Designing a minibinder against the OCT domain of GTPase Obg

The target is the OCT domain of GTPase Obg from Lactococcus lactis subsp. lactis.

Target sequence: GFEEEEKPFKVSRDDDGGWRLSGDKIERLFIMTNFDHDESVMKFARQMRAMGVDETLRSMGAKDGDYVRIQKFEFEFVD

Starting binder sequence: MLEELAEAFDSADADEAERIAREIVREMRREGYSADEIRVLALVLSIYTTLKRQGRPSGHRFSLILRLLPPDQ

Computed backbone of the complex, before any changes:
Amino acid sequence: GFEEEEKPFKVSRDDDGGWRLSGDKIERLFIMTNFDHDESVMKFARQMRAMGVDETLRSMGAKDGDYVRIQKFEFEFVD
Amino acid sequence: MLEELAEAFDSADADEAERIAREIVREMRREGYSADEIRVLALVLSIYTTLKRQGRPSGHRFSLILRLLPPDQ
């Protein structure tokens, strides 16, 4: 079959202007993260940076303080 | 100064934590932390603020993370 994706996530806009991250890989990483453990939270944050989430959001026009969402979680973009 | 902000963040409710998180980011910029470090830690702050709204975290979680900052990020 064909290759199906170049990036592990997709970015879209919510109705209120927030940014939404979706896609199998990034959502699986989110689901696998134990947010009750500080080390797991740090690892998730580093994984999102390594995937290029902040660079992609910046290139699409995200500004400091914009909200970024994945499933039920909401993060603040920092430029 | 940054250590005091981190302890205040850990003790704050979600609304105050959101405000304090912005102060922490500004202080990190003033102190010359790298953009990579700031982006990782700002994401952690946002996660903990969300957890506070959900009533989940307790204690000194961000101040602990600050001490365990990975090398070079």
């Amino acid at each position: 079959g064909f290759e199906e994706e170049e990036k592990p996530f997709k970015v879209s806009r919510d109705d209120d202007g927030g940014w939404r991250l979706s896609g199998d890989k990034i959502e699986r990483l989110f689901i696998m993260t134990n947010f009750d453990h500080d080390e797991s939270v740090m690892k998730f944050a580093r994984q999102m940076r390594a995937m290029g989430v902040d660079e992609t959001l910046r290139s699409m026009g995200a500004k400091d303080g914009d909200y970024v969402r994945i499933q039920k979680f909401e993060f603040e973009f920092v430029d | 100064m940054l250590e005091e902000l981190a302890e205040a963040f850990d003790s704050a409710d979600a609304d105050e934590a959101e405000r304090i998180a912005r102060e922490i980011v500004r202080e990190m910029r003033r102190e010359g932390y790298s953009a990579d470090e700031i982006r990782v830690l700002a994401l952690v702050l946002s996660i903990y603020t969300t957890l506070k709204r959900q009533g989940r975290p307790s204690g000194h979680r961000f101040s602990l993370i600050l001490r365990l900052l990975p090398p070079d990020q």

All structures and binding effects here come from computation, not from measurement.

The first trial makes Leu43Tyr in the binder's third helix, and predicted binding is about unchanged. The leucine lies against target Ala45, Met48 and Phe75. Tyrosine keeps these neighbors and adds a hydrogen bond to the backbone of target Asp54, so the site appears to accept a ring without clearly rewarding it. The starting sequence remains the working design.

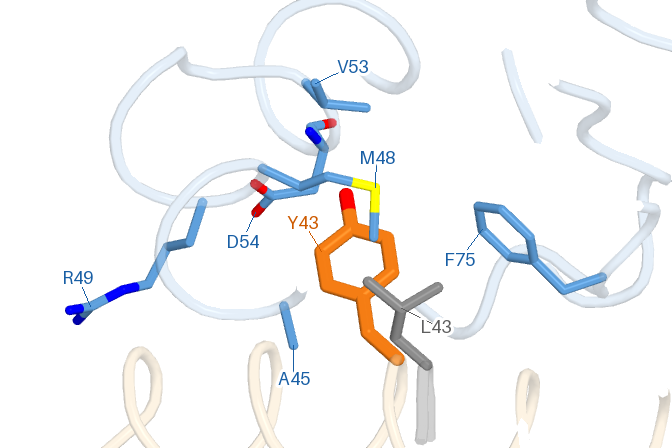
Leu43Tyr, with the old side chain gray, the new one orange and target residues, including Met48, Asp54 and Phe75, blue. Dashes in these pictures mark polar contacts in a single prediction; the description keeps to bonds found in a majority of the models.

The second trial combines Asp36Gln, Val40Glu and Arg61His, and the calculation disfavors it. On the third helix, Gln36 gives up a salt bridge to target Arg49, while Glu40 forms one but loses valine's contact with target Met42. In a binder loop, His61 replaces a salt bridge to target Asp38 with hydrogen bonds. Weaker charge pairing or lost nonpolar contact could be responsible, and the set is dropped.

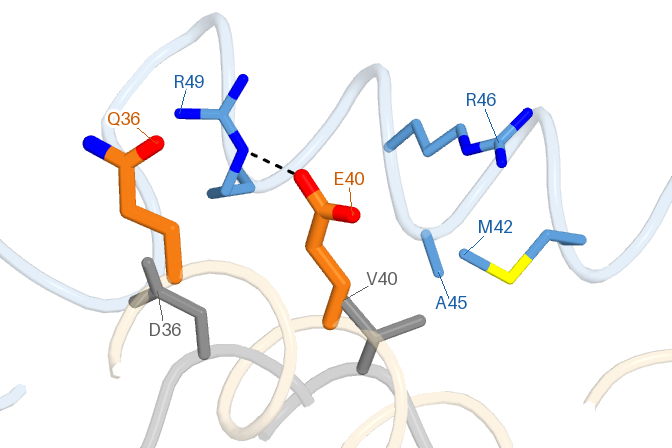
Val40Glu and Asp36Gln beside target Met42, Arg46 and Arg49.

With Asp36Arg, Ile47Ala and Arg56Ile together, the binder is far less likely to bind, by the model. No reliable placement emerges, so only the old contacts offer clues. Binder Asp36 pairs with target Arg49, binder Arg56 pairs with target Asp36, and Ile47 sits among target Phe35, Val41, Phe44 and Phe73. The substitutions probably undo both charge pairing and hydrophobic packing, and none is kept.

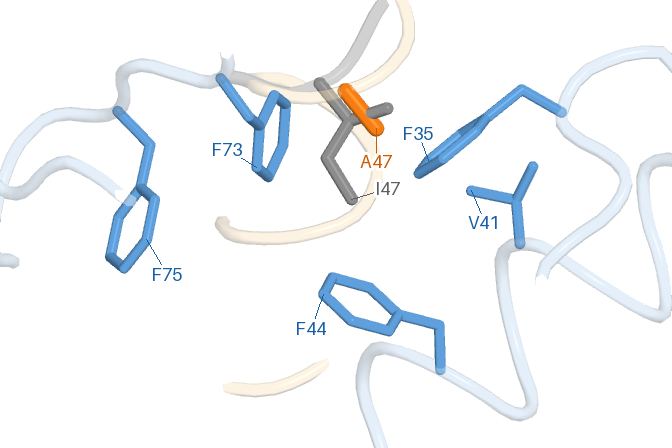
Ile47Ala with target Phe35, Val41, Phe44 and Phe73.

Ile65Lys, in the binder's fourth helix, has a negative predicted effect. Isoleucine touches target Asp38 and Met42, whereas lysine hydrogen bonds to the Asp38 backbone and leaves Met42. The polar contact seems a poor exchange for the nonpolar one, and Ile65 stays.

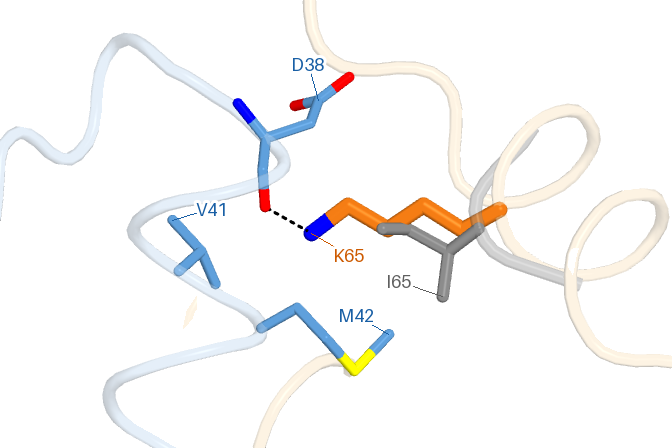
Ile65Lys near target Asp38, Val41 and Met42.

The Ile65Arg variant is predicted to bind more weakly than the working design. Arginine retains target Met42 but loses Asp38 and brings its positive charge close to target Arg46. Together with lysine, this suggests that a compact nonpolar side chain suits the spot better than a long cationic one. The substitution is discarded.

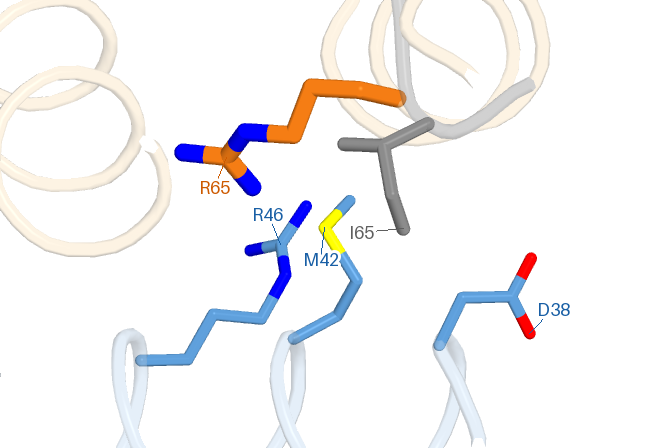
Ile65Arg near target Asp38, Met42 and Arg46.

Met28Leu, in the binder's second helix, leaves the prediction essentially level. Neither side chain makes lasting contact with the target, which may be why. Met28 is retained.

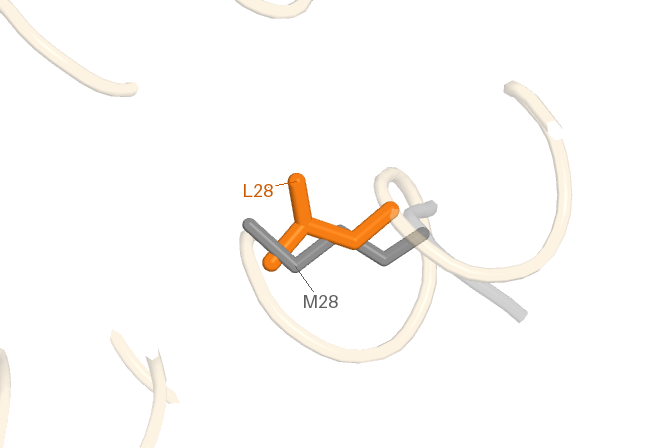
Met28Leu, with no target residue near enough to draw.

The next trial joins Arg29Ser, Ser46Leu and Pro70Asp, with little net effect on predicted binding. Binder Arg29 only grazes target Asp79, and Ser29 and both residues at position 70 lack stable target contacts. On the third helix, Leu46 trades serine's hydrogen bond to the backbone of target Glu76 for packing against target Phe75 and Val78. The trade may be roughly even, and the working design is unchanged.

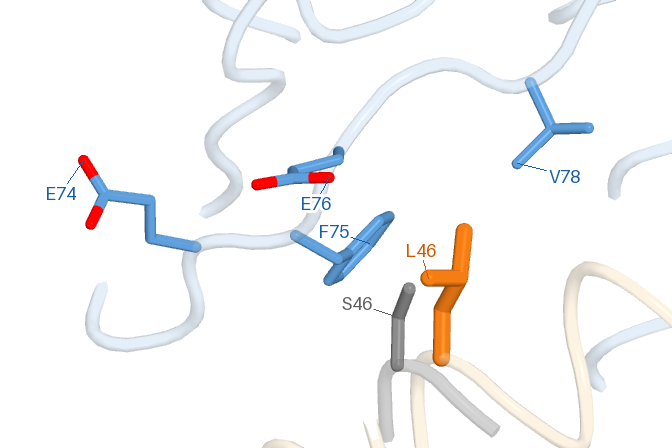
Ser46Leu beside target Phe75, Glu76 and Val78.

Ile47Ala on its own is expected to give a weaker binder. Alanine still meets target Phe35 and Phe73 but no longer reaches Val41 or Phe44, probably leaving this hydrophobic patch underfilled. The loss is smaller than in the third trial, implying that Asp36Arg, Arg56Ile or both add to the damage there. Ile47 stays.

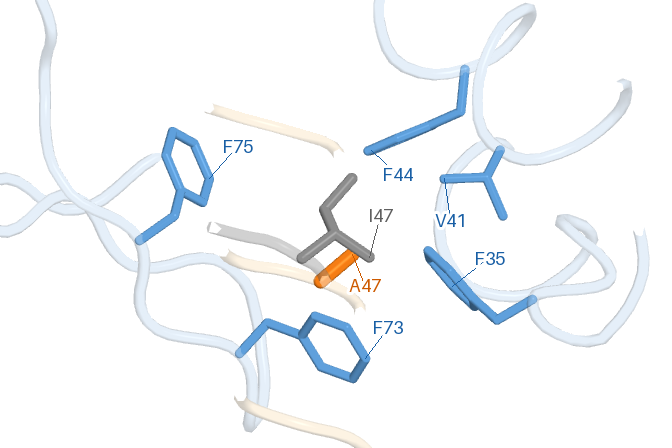
Ile47Ala among target Phe35, Val41, Phe44, Phe73 and Phe75.

The combination of Glu18Arg, Leu43Tyr and Pro57Ser is favored by the calculation. On the second helix, Glu18 hydrogen bonds to target Tyr67, whereas Arg18 forms a salt bridge with target Glu76. Tyr43 keeps leucine's neighbors, adds target Arg49, and hydrogen bonds to both the backbone and side chain of target Asp54. Loop position 57 has no persistent target contact either way. Since Leu43Tyr alone is neutral, the new salt bridge is a plausible contributor, perhaps alongside the tyrosine, but the trial cannot divide the credit. All three substitutions enter the working design.

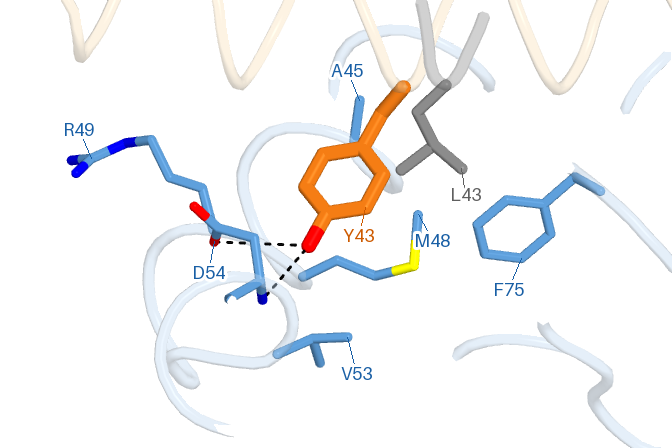
Leu43Tyr with target Ala45, Met48, Arg49, Asp54 and Phe75.

Leu69Trp, in a loop near the binder's C terminus, makes no clear difference to the prediction. Tryptophan keeps leucine's contact with target Met42 and extends to target Arg46. Shifts elsewhere, including a lost salt bridge between binder Arg22 and target Glu76, may offset the added surface. Leu69 remains.

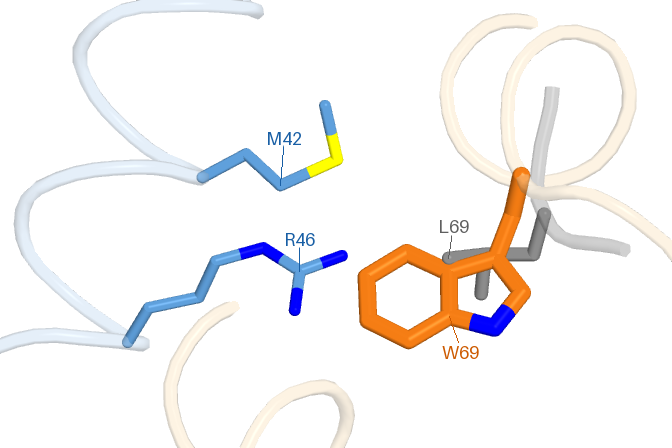
Leu69Trp beside target Met42 and Arg46.

Asp36Gln alone leaves the binder about as likely to bind, by the model. Glutamine still rests against target Arg49 without the salt bridge, so that pairing looks dispensable here. This points toward Val40Glu or Arg61His in the second trial, although the background has since changed. The working design keeps its aspartate.

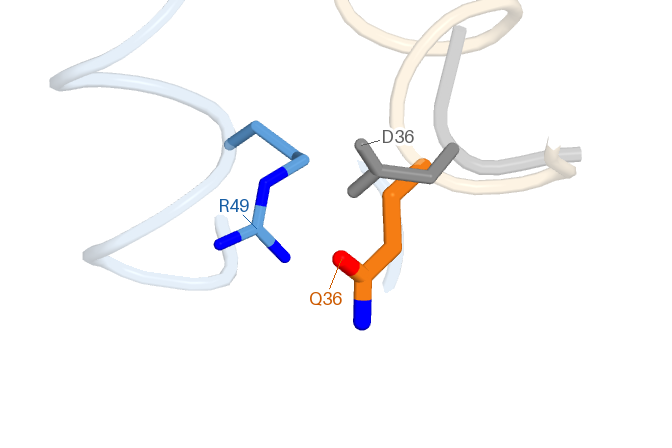
Binder Asp36Gln next to target Arg49.

With Tyr48Met in its third helix, the binder is predicted to bind more tightly. Tyrosine hydrogen bonds to target Asp38 and touches target Val41, while methionine only brushes Asp38. Meanwhile binder His60 gains hydrogen bonds to target Asp38 and the backbone of target Phe35, as binder Arg61 loses contacts in that area. Removing the ring may let this loop settle more favorably. The substitution is carried forward.

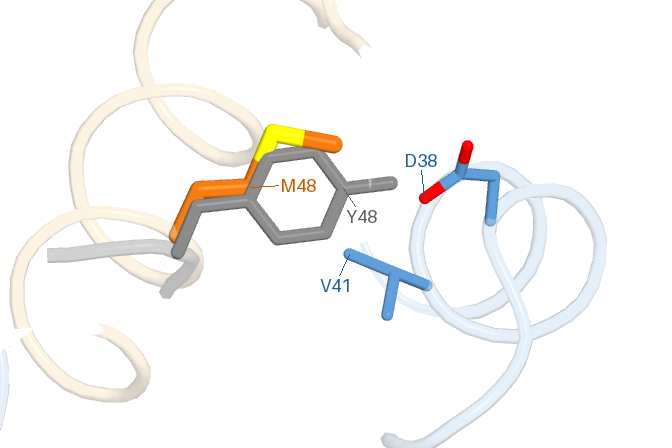
Binder Tyr48Met beside target Asp38 and Val41.

For Leu68Asp, in the binder's fourth helix, the predicted effect is positive. Neither residue engages the target consistently, and the contacts do not explain the gain. Asp68 joins the working design.

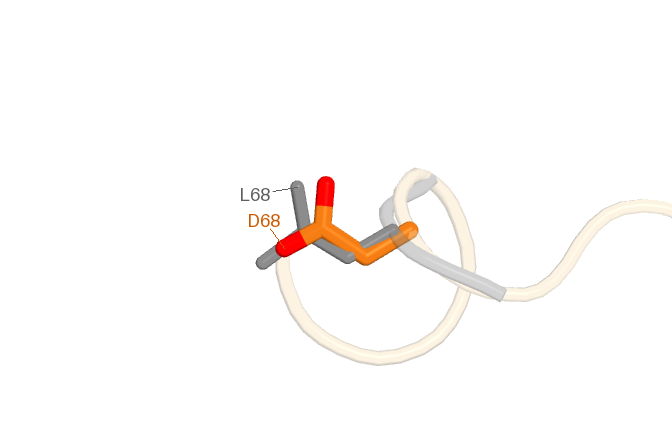
Leu68Asp, with no target residue within drawing distance.

Ile47Leu is disfavored by the calculation. Leucine keeps target Phe35, Val41 and Phe73 and adds target Met48 and Phe75, while binder Arg39 loses its salt bridge to target Asp54 and pairs with Glu55. The different branching may shift how the helix sits, so a wider reach need not mean a better fit. Ile47 is retained.

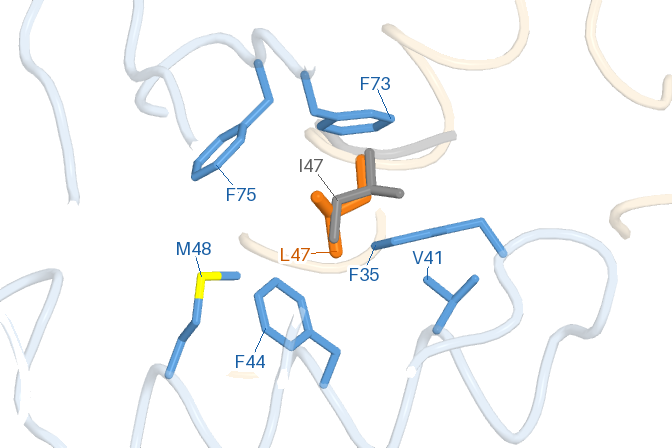
Ile47Leu among target Phe35, Val41, Met48, Phe73 and Phe75.

The Tyr43Gly variant is expected to be a weaker binder. Glycine keeps only a faint touch on target Ala45, giving up the packing against target Met48, Arg49 and Phe75 and the hydrogen bonds to Asp54. It likely leaves a gap and may also loosen the helix, so Tyr43 stays.

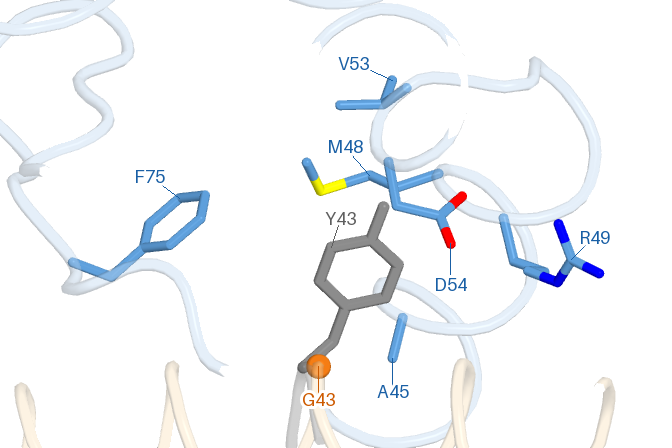
Tyr43Gly with target Ala45, Met48, Arg49, Asp54 and Phe75.

The best design overall carries Glu18Arg, Leu43Tyr, Tyr48Met, Pro57Ser and Leu68Asp. The calculation favors it strongly over the starting binder, and its interface is modelled with confidence.

Final binder sequence: MLEELAEAFDSADADEARRIAREIVREMRREGYSADEIRVLAYVLSIMTTLKRQGRSSGHRFSLILRDLPPDQ

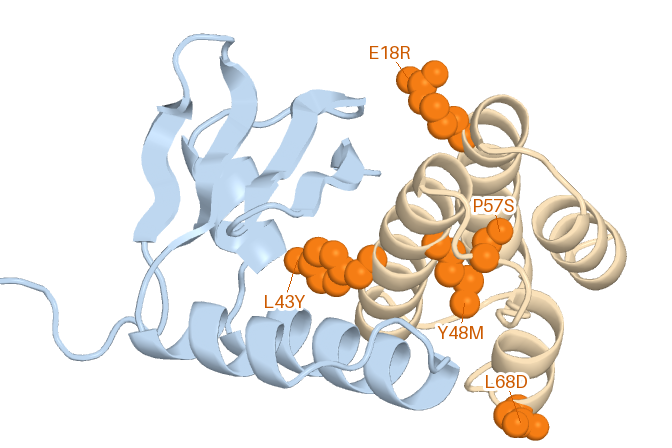
The final complex, with the target pale blue, the binder pale orange and the side chains that differ from the start as orange spheres.

The predictions favor a binder whose third helix lays a nonpolar face on the target. Position 47 prefers isoleucine to alanine or leucine against target Phe35, Val41 and Phe73. Position 43 needs bulk, with leucine or tyrosine accepted and tyrosine also reaching target Asp54. Binder Val40, Val44 and Ile65 cover target Met42, and binder Leu51 meets target Phe35 and Phe73. Binder Ser46 and Thr50 hydrogen bond to the backbone of the target strand, though leucine appears tolerated at 46.

Around this core, the favored design pairs binder Arg18 and Arg22 with target Glu76, Arg39 with target Asp54, and Arg56 with target Asp36. The model prefers methionine to tyrosine at binder position 48, with His60 engaging target Asp38, and aspartate to leucine at 68. It argues against glycine at 43, shrinking or reshaping Ile47, and a long positive side chain at 65.